Designing a minibinder against a pentatricopeptide repeat-containing protein from Phaseolus angularis

Target sequence: MSNKQKIHLHCHSRPPSPDHDNVHNSVSQFRSMFHMRPLPSIYQFGQILGSLTRMKHYSTTTSLFKQMELKGIQSNLVILNIVIYCFWSLS

Starting minibinder: MNKEEVLKYMEKAKKKAPKNPVMKKIIEEYYNRIASQSSEEEIEKSLNEFAEKLLKAIEEEEKQ

All structures and outcomes here are computational predictions, evaluated at the binding interface rather than measured.

The first mutant, Y9E, scores far below the starting design, which remains the incumbent. Tyr9, on the binder's first helix, lies against the target's Phe65, Glu69, Ile84 and Phe87 and hydrogen-bonds to Glu69. Glutamate removes the ring and brings a negative charge toward another, which probably explains why the mutant cannot be placed reliably on the target.

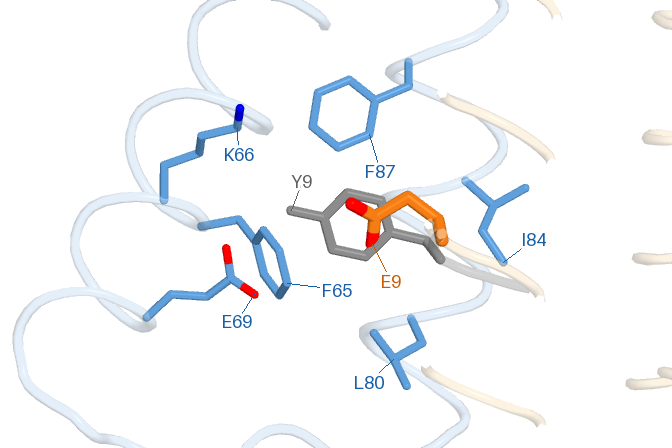
Y9E overlaid on the incumbent's pose near target Phe65, Glu69, Ile84 and Phe87, with the old side chain gray, the new one orange and target residues blue. The close-ups each come from a single predicted structure, whose polar contacts are dashed; the text counts only contacts that most of the models share.

N2K with E44R is computed to be strongly unfavorable. In the incumbent, binder Asn2 hydrogen-bonds to the backbone of target Phe87 and rests on Trp88, which Glu44 grazes from the binder's third helix. Both replacements add positive charge near that tryptophan, but the mutant's placement is uncertain and neither can be blamed alone.

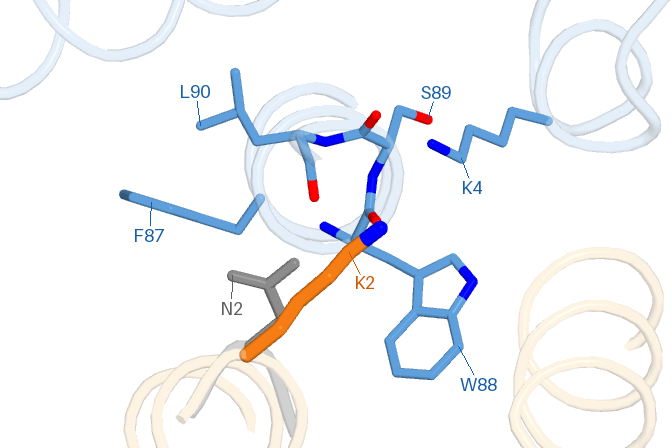
N2K overlaid on the incumbent's pose near target Phe87 and Trp88.

Combining M23I and L54Y makes predicted affinity fall sharply. Met23, on the binder's second helix, only brushes target Leu77, while binder Leu54 sits against target Asn81. A tyrosine may be too bulky there, though no dependable complex emerges to show it.

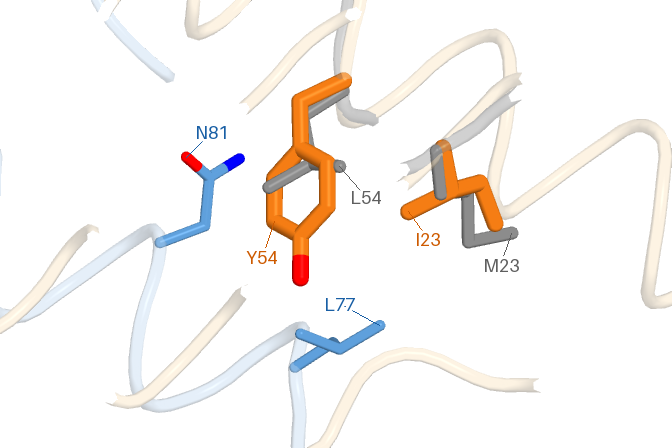
L54Y and M23I overlaid on the incumbent's pose near target Leu77 and Asn81.

The mutant carrying L47R and L55M ranks far lower, with no settled binding mode. Binder Leu47 gives target Trp88 a nonpolar surface to rest on, whereas binder Leu55 hardly reaches target Asn81. Putting a charge into the tryptophan contact is the likelier cause.

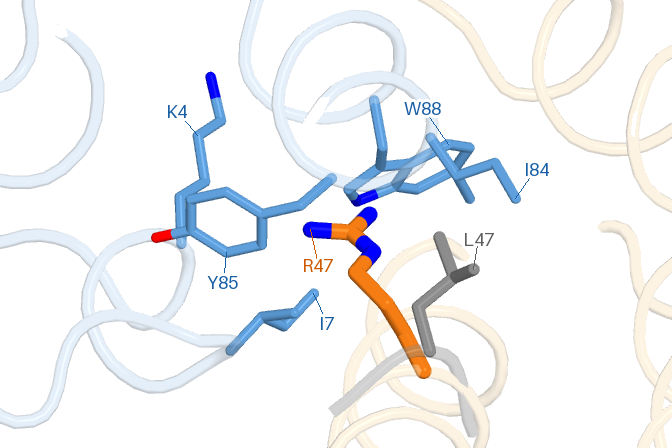
L47R overlaid on the incumbent's pose near target Ile84, Tyr85 and Trp88.

A51S plus E62F scores about level with the incumbent and is not kept. Binder residue 51 makes a backbone hydrogen bond with target Asn81 as either alanine or serine, as suits a bond that does not need the side chain. Binder residue 62 has no lasting target contact before or after.

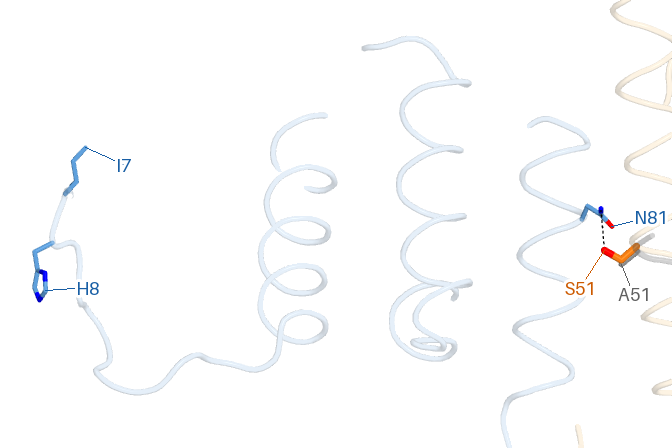
A51S near target Ile7, His8 and Asn81.

K16D together with N48S is far inferior by the score, and its position on the target is unresolved. Binder Lys16 hydrogen-bonds to the backbone of target Ser75 and lies along Ser75 and Leu80. Aspartate is short and cannot donate that bond. Binder Asn48 only skims target Tyr85, but its replacement may contribute too.

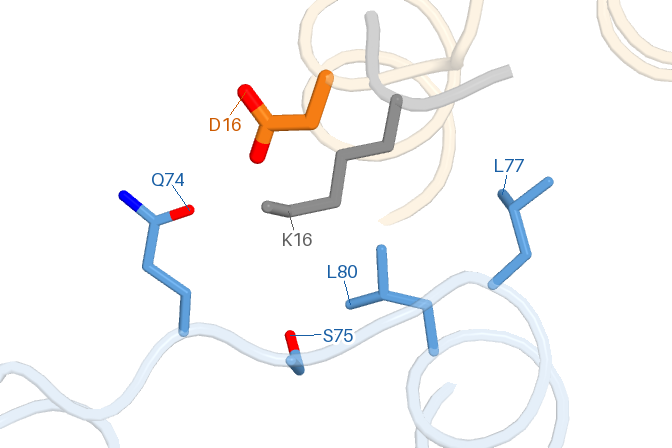
K16D overlaid on the incumbent's pose near target Gln74, Ser75 and Leu80.

With E44W alone, predicted affinity falls steeply and no reliable complex forms in the model. The slight contact of binder Glu44 with target Trp88 does not explain so large a loss. The site may suit a flexible acidic side chain better than a large ring.

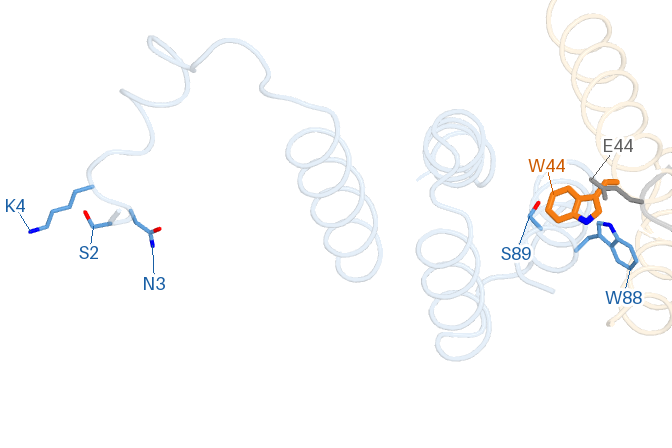
E44W near target Lys4, Trp88 and Ser89.

K14M paired with E44R also ranks far lower, without a trustworthy pose. Binder Lys14 has no consistent target contact, so suspicion falls on the charge reversal beside target Trp88. Every mutant lacking Glu44 has scored poorly, though arginine is not tested there alone.

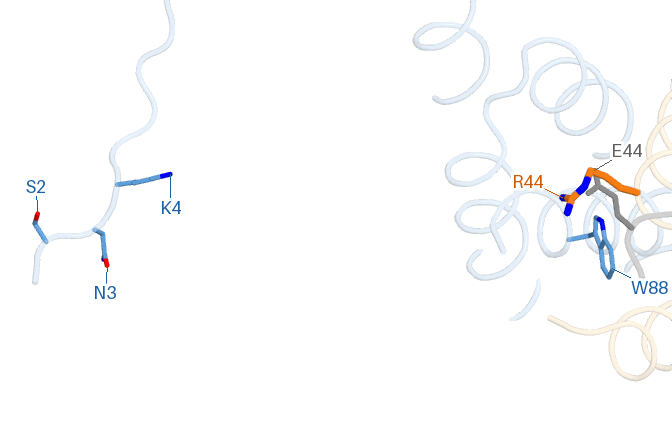
E44R near target Lys4 and Trp88.

V6G and A17L together are computed to be unfavorable, and the docking becomes uncertain. Binder Val6 nestles against target Ile84 and Trp88, while Ala17, in a binder loop, just reaches target Leu77. Glycine removes that nonpolar bulk and may loosen the first helix, but the replacements cannot be separated.

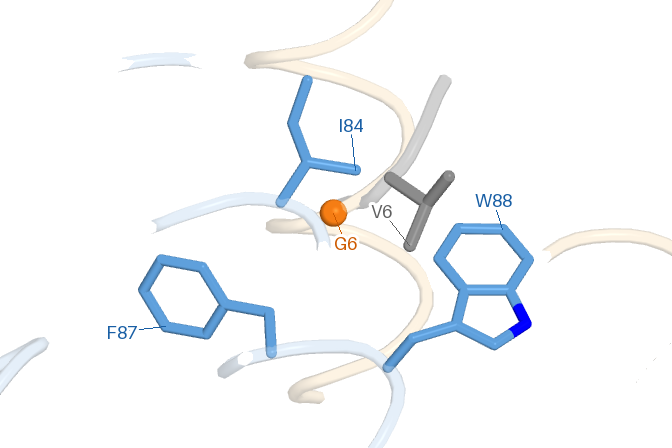
V6G near target Ile84, Phe87 and Trp88.

The mutant with K16D and F50E scores far below the incumbent and has no clear placement. It again gives up the lysine that reaches target Ser75 and Leu80. Binder Phe50 touches target Asn81 and Ile84 only lightly, so a charge there might instead disturb the binder's own core.

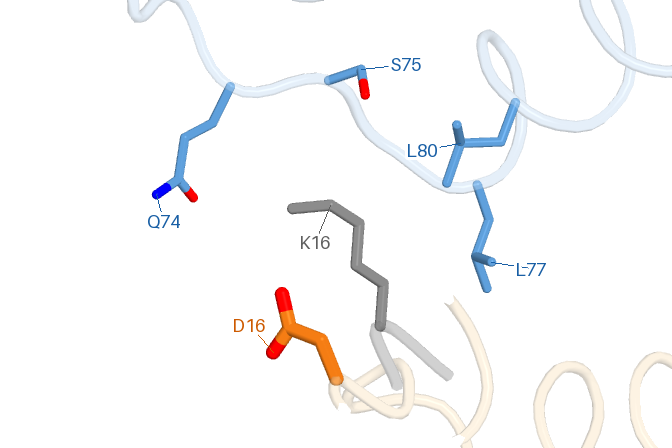
K16D overlaid on the incumbent's pose near target Ser75, Leu77 and Leu80.

M10W with N48L is strongly unfavorable by the score, leaving no credible pose. Binder Met10 fits against target Ile84, where a rigid tryptophan may lack room. Leucine also removes the binder's amide at the edge of target Tyr85, and either change could be responsible.

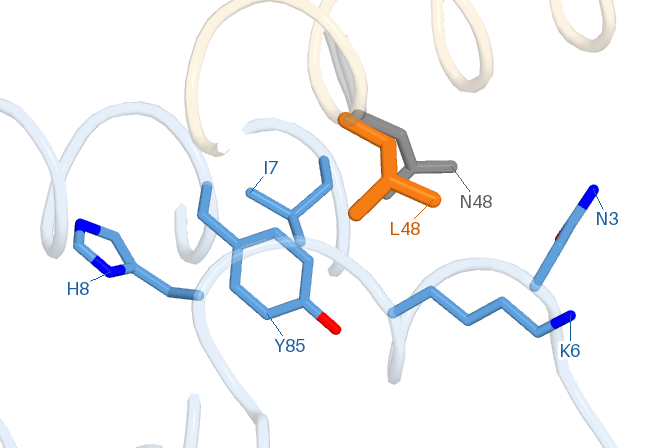
N48L overlaid on the incumbent's pose near target Ile7, His8 and Tyr85.

N48G by itself ranks far lower, again with uncertain docking. The marginal contact of binder Asn48 with target Tyr85 does not account for this. Glycine may weaken the third helix, but the serine and leucine mutants also fared badly, so asparagine itself may matter.

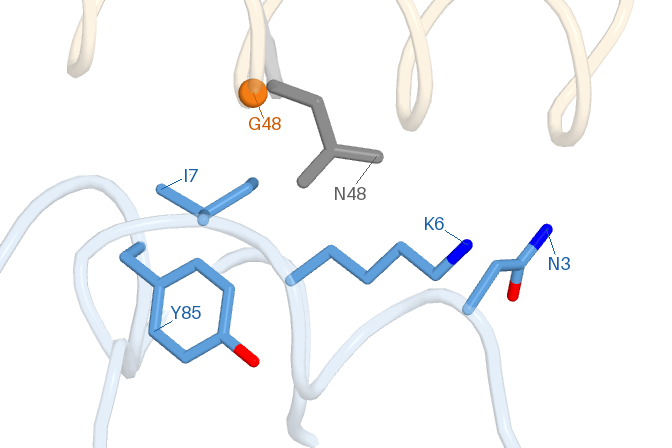
N48G overlaid on the incumbent's pose near target Ile7 and Tyr85.

Predicted affinity falls with L47H, and the mutant cannot be positioned with confidence. Like arginine, histidine puts polar atoms where binder Leu47 meets target Trp88. This single replacement supports the inference that the tryptophan prefers a nonpolar partner here.

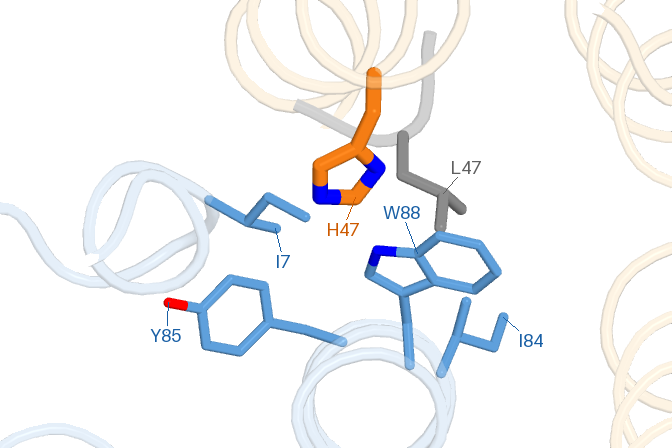
L47H overlaid on the incumbent's pose near target Tyr85 and Trp88.

N2R scores far above the starting design and becomes the incumbent. Binder Arg2 keeps the contact with target Trp88 and hydrogen-bonds to its backbone, whereas Asn2 bonded to that of Phe87. Arginine's length and flat, hydrogen-donating tip plausibly suit the end of this target helix. The earlier lysine came with E44R, so it offers no clean comparison.

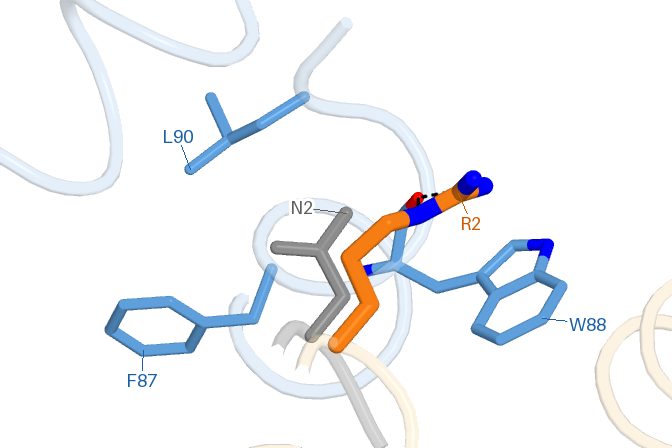
N2R near target Phe87, Trp88 and Leu90.

M10F with L55E is inferior to the new incumbent by the score. Binder Phe10 still meets target Ile84, and binder Glu55 grazes target Asn81 as leucine did, so the contacts do not explain the decline. Neither mutant with an aromatic residue at position 10 has helped, though both carry another change.

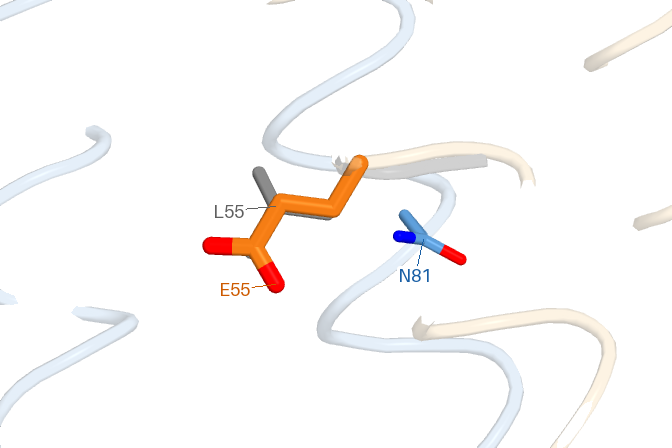
L55E near target Asn81.

M23I combined with L55Q ranks higher, and both replacements are carried forward. Binder Ile23 sits firmly against target Leu77, which methionine only brushed, while binder Gln55 remains at the fringe of target Asn81. The closer nonpolar fit is the likely gain, although it is not isolated. This also points to L54Y as the trouble in the earlier M23I mutant.

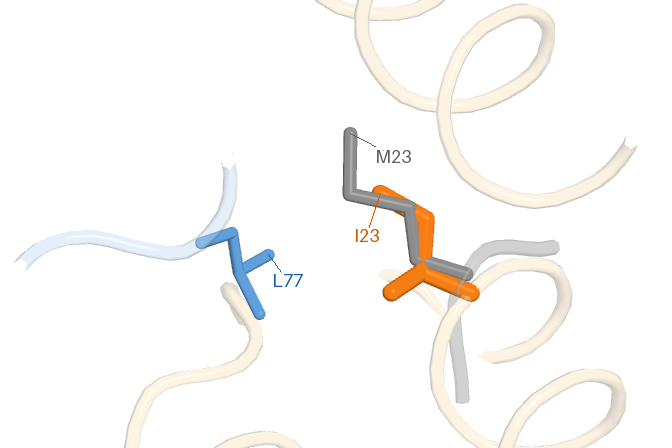
M23I near target Leu77.

E5D plus L54R is computed to be very unfavorable, with no dependable pose. Binder Glu5 forms a salt bridge with target Lys66 and leans on Phe87, and the shorter aspartate may reach neither well. Arginine, like tyrosine before it, puts a larger, more polar side chain where binder Leu54 fits against target Asn81.

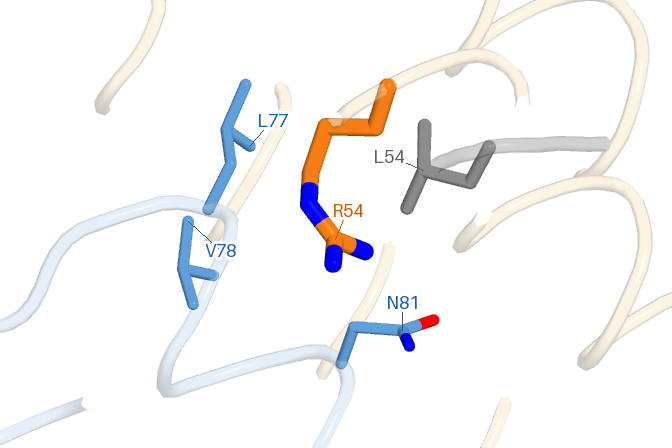
L54R near target Leu77, Val78 and Asn81.

With E5M and E52P, predicted affinity rises, and this mutant becomes the incumbent. Binder Met5 loses the salt bridge to target Lys66 but stays against Phe87, suggesting that nonpolar contact can make up for the charge pair. Binder residue 52 has no persistent target contact as glutamate or proline, and the proline's share in the gain is unknown.

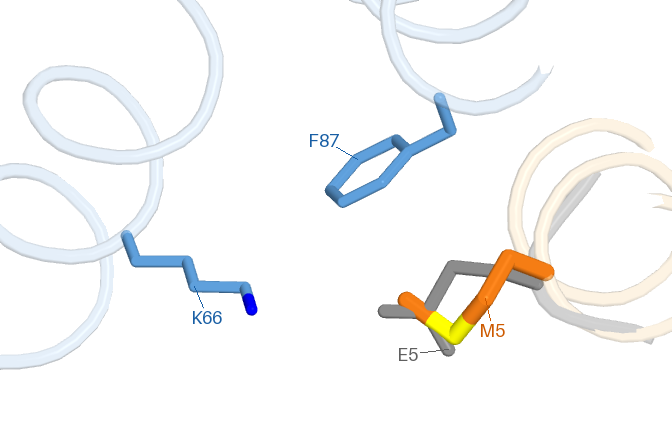
E5M near target Lys66 and Phe87.

The best design overall carries N2R, E5M, M23I, E52P and L55Q. It ranks far above the start, and its interface is predicted with confidence.

Final minibinder: MRKEMVLKYMEKAKKKAPKNPVIKKIIEEYYNRIASQSSEEEIEKSLNEFAPKLQKAIEEEEKQ

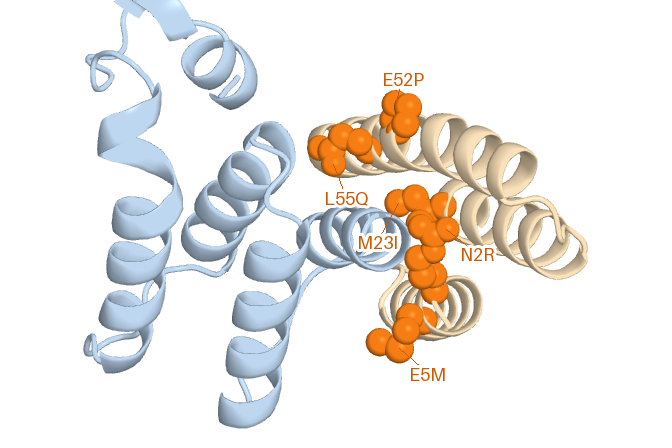
The final complex, with the target pale blue, the binder pale orange and side chains that differ from the start as orange spheres.

The predictions favor a binder that surrounds target Trp88, using arginine at position 2 to bond to its backbone and nonpolar Val6, Ile43 and Leu47 against it, alongside Glu40. Binder Glu44 belongs here too, since in the final model it hydrogen-bonds to target Tyr85 and Trp88. Binder Tyr9 supplies a ring for the target's Phe65, Ile84 and Phe87 and a hydrogen bond to Glu69, which also forms a salt bridge with binder Lys12. Methionines at binder positions 5 and 10 suit target Phe87 and Ile84, respectively.

Toward the other end of the site, the models favor aliphatic side chains, with binder Ile23 and Ile58 on target Leu77, Ala13 on Leu80 and Leu54 on Asn81. They also keep the long binder Lys16, which ends up hydrogen-bonded to target Gln74. They argue against glutamate at binder position 9, polar residues at 47, and replacing Glu44 or Asn48. On weaker evidence from paired replacements, they also disfavor glycine at 6, aromatics at 10, aspartate at 16 and larger side chains at 54.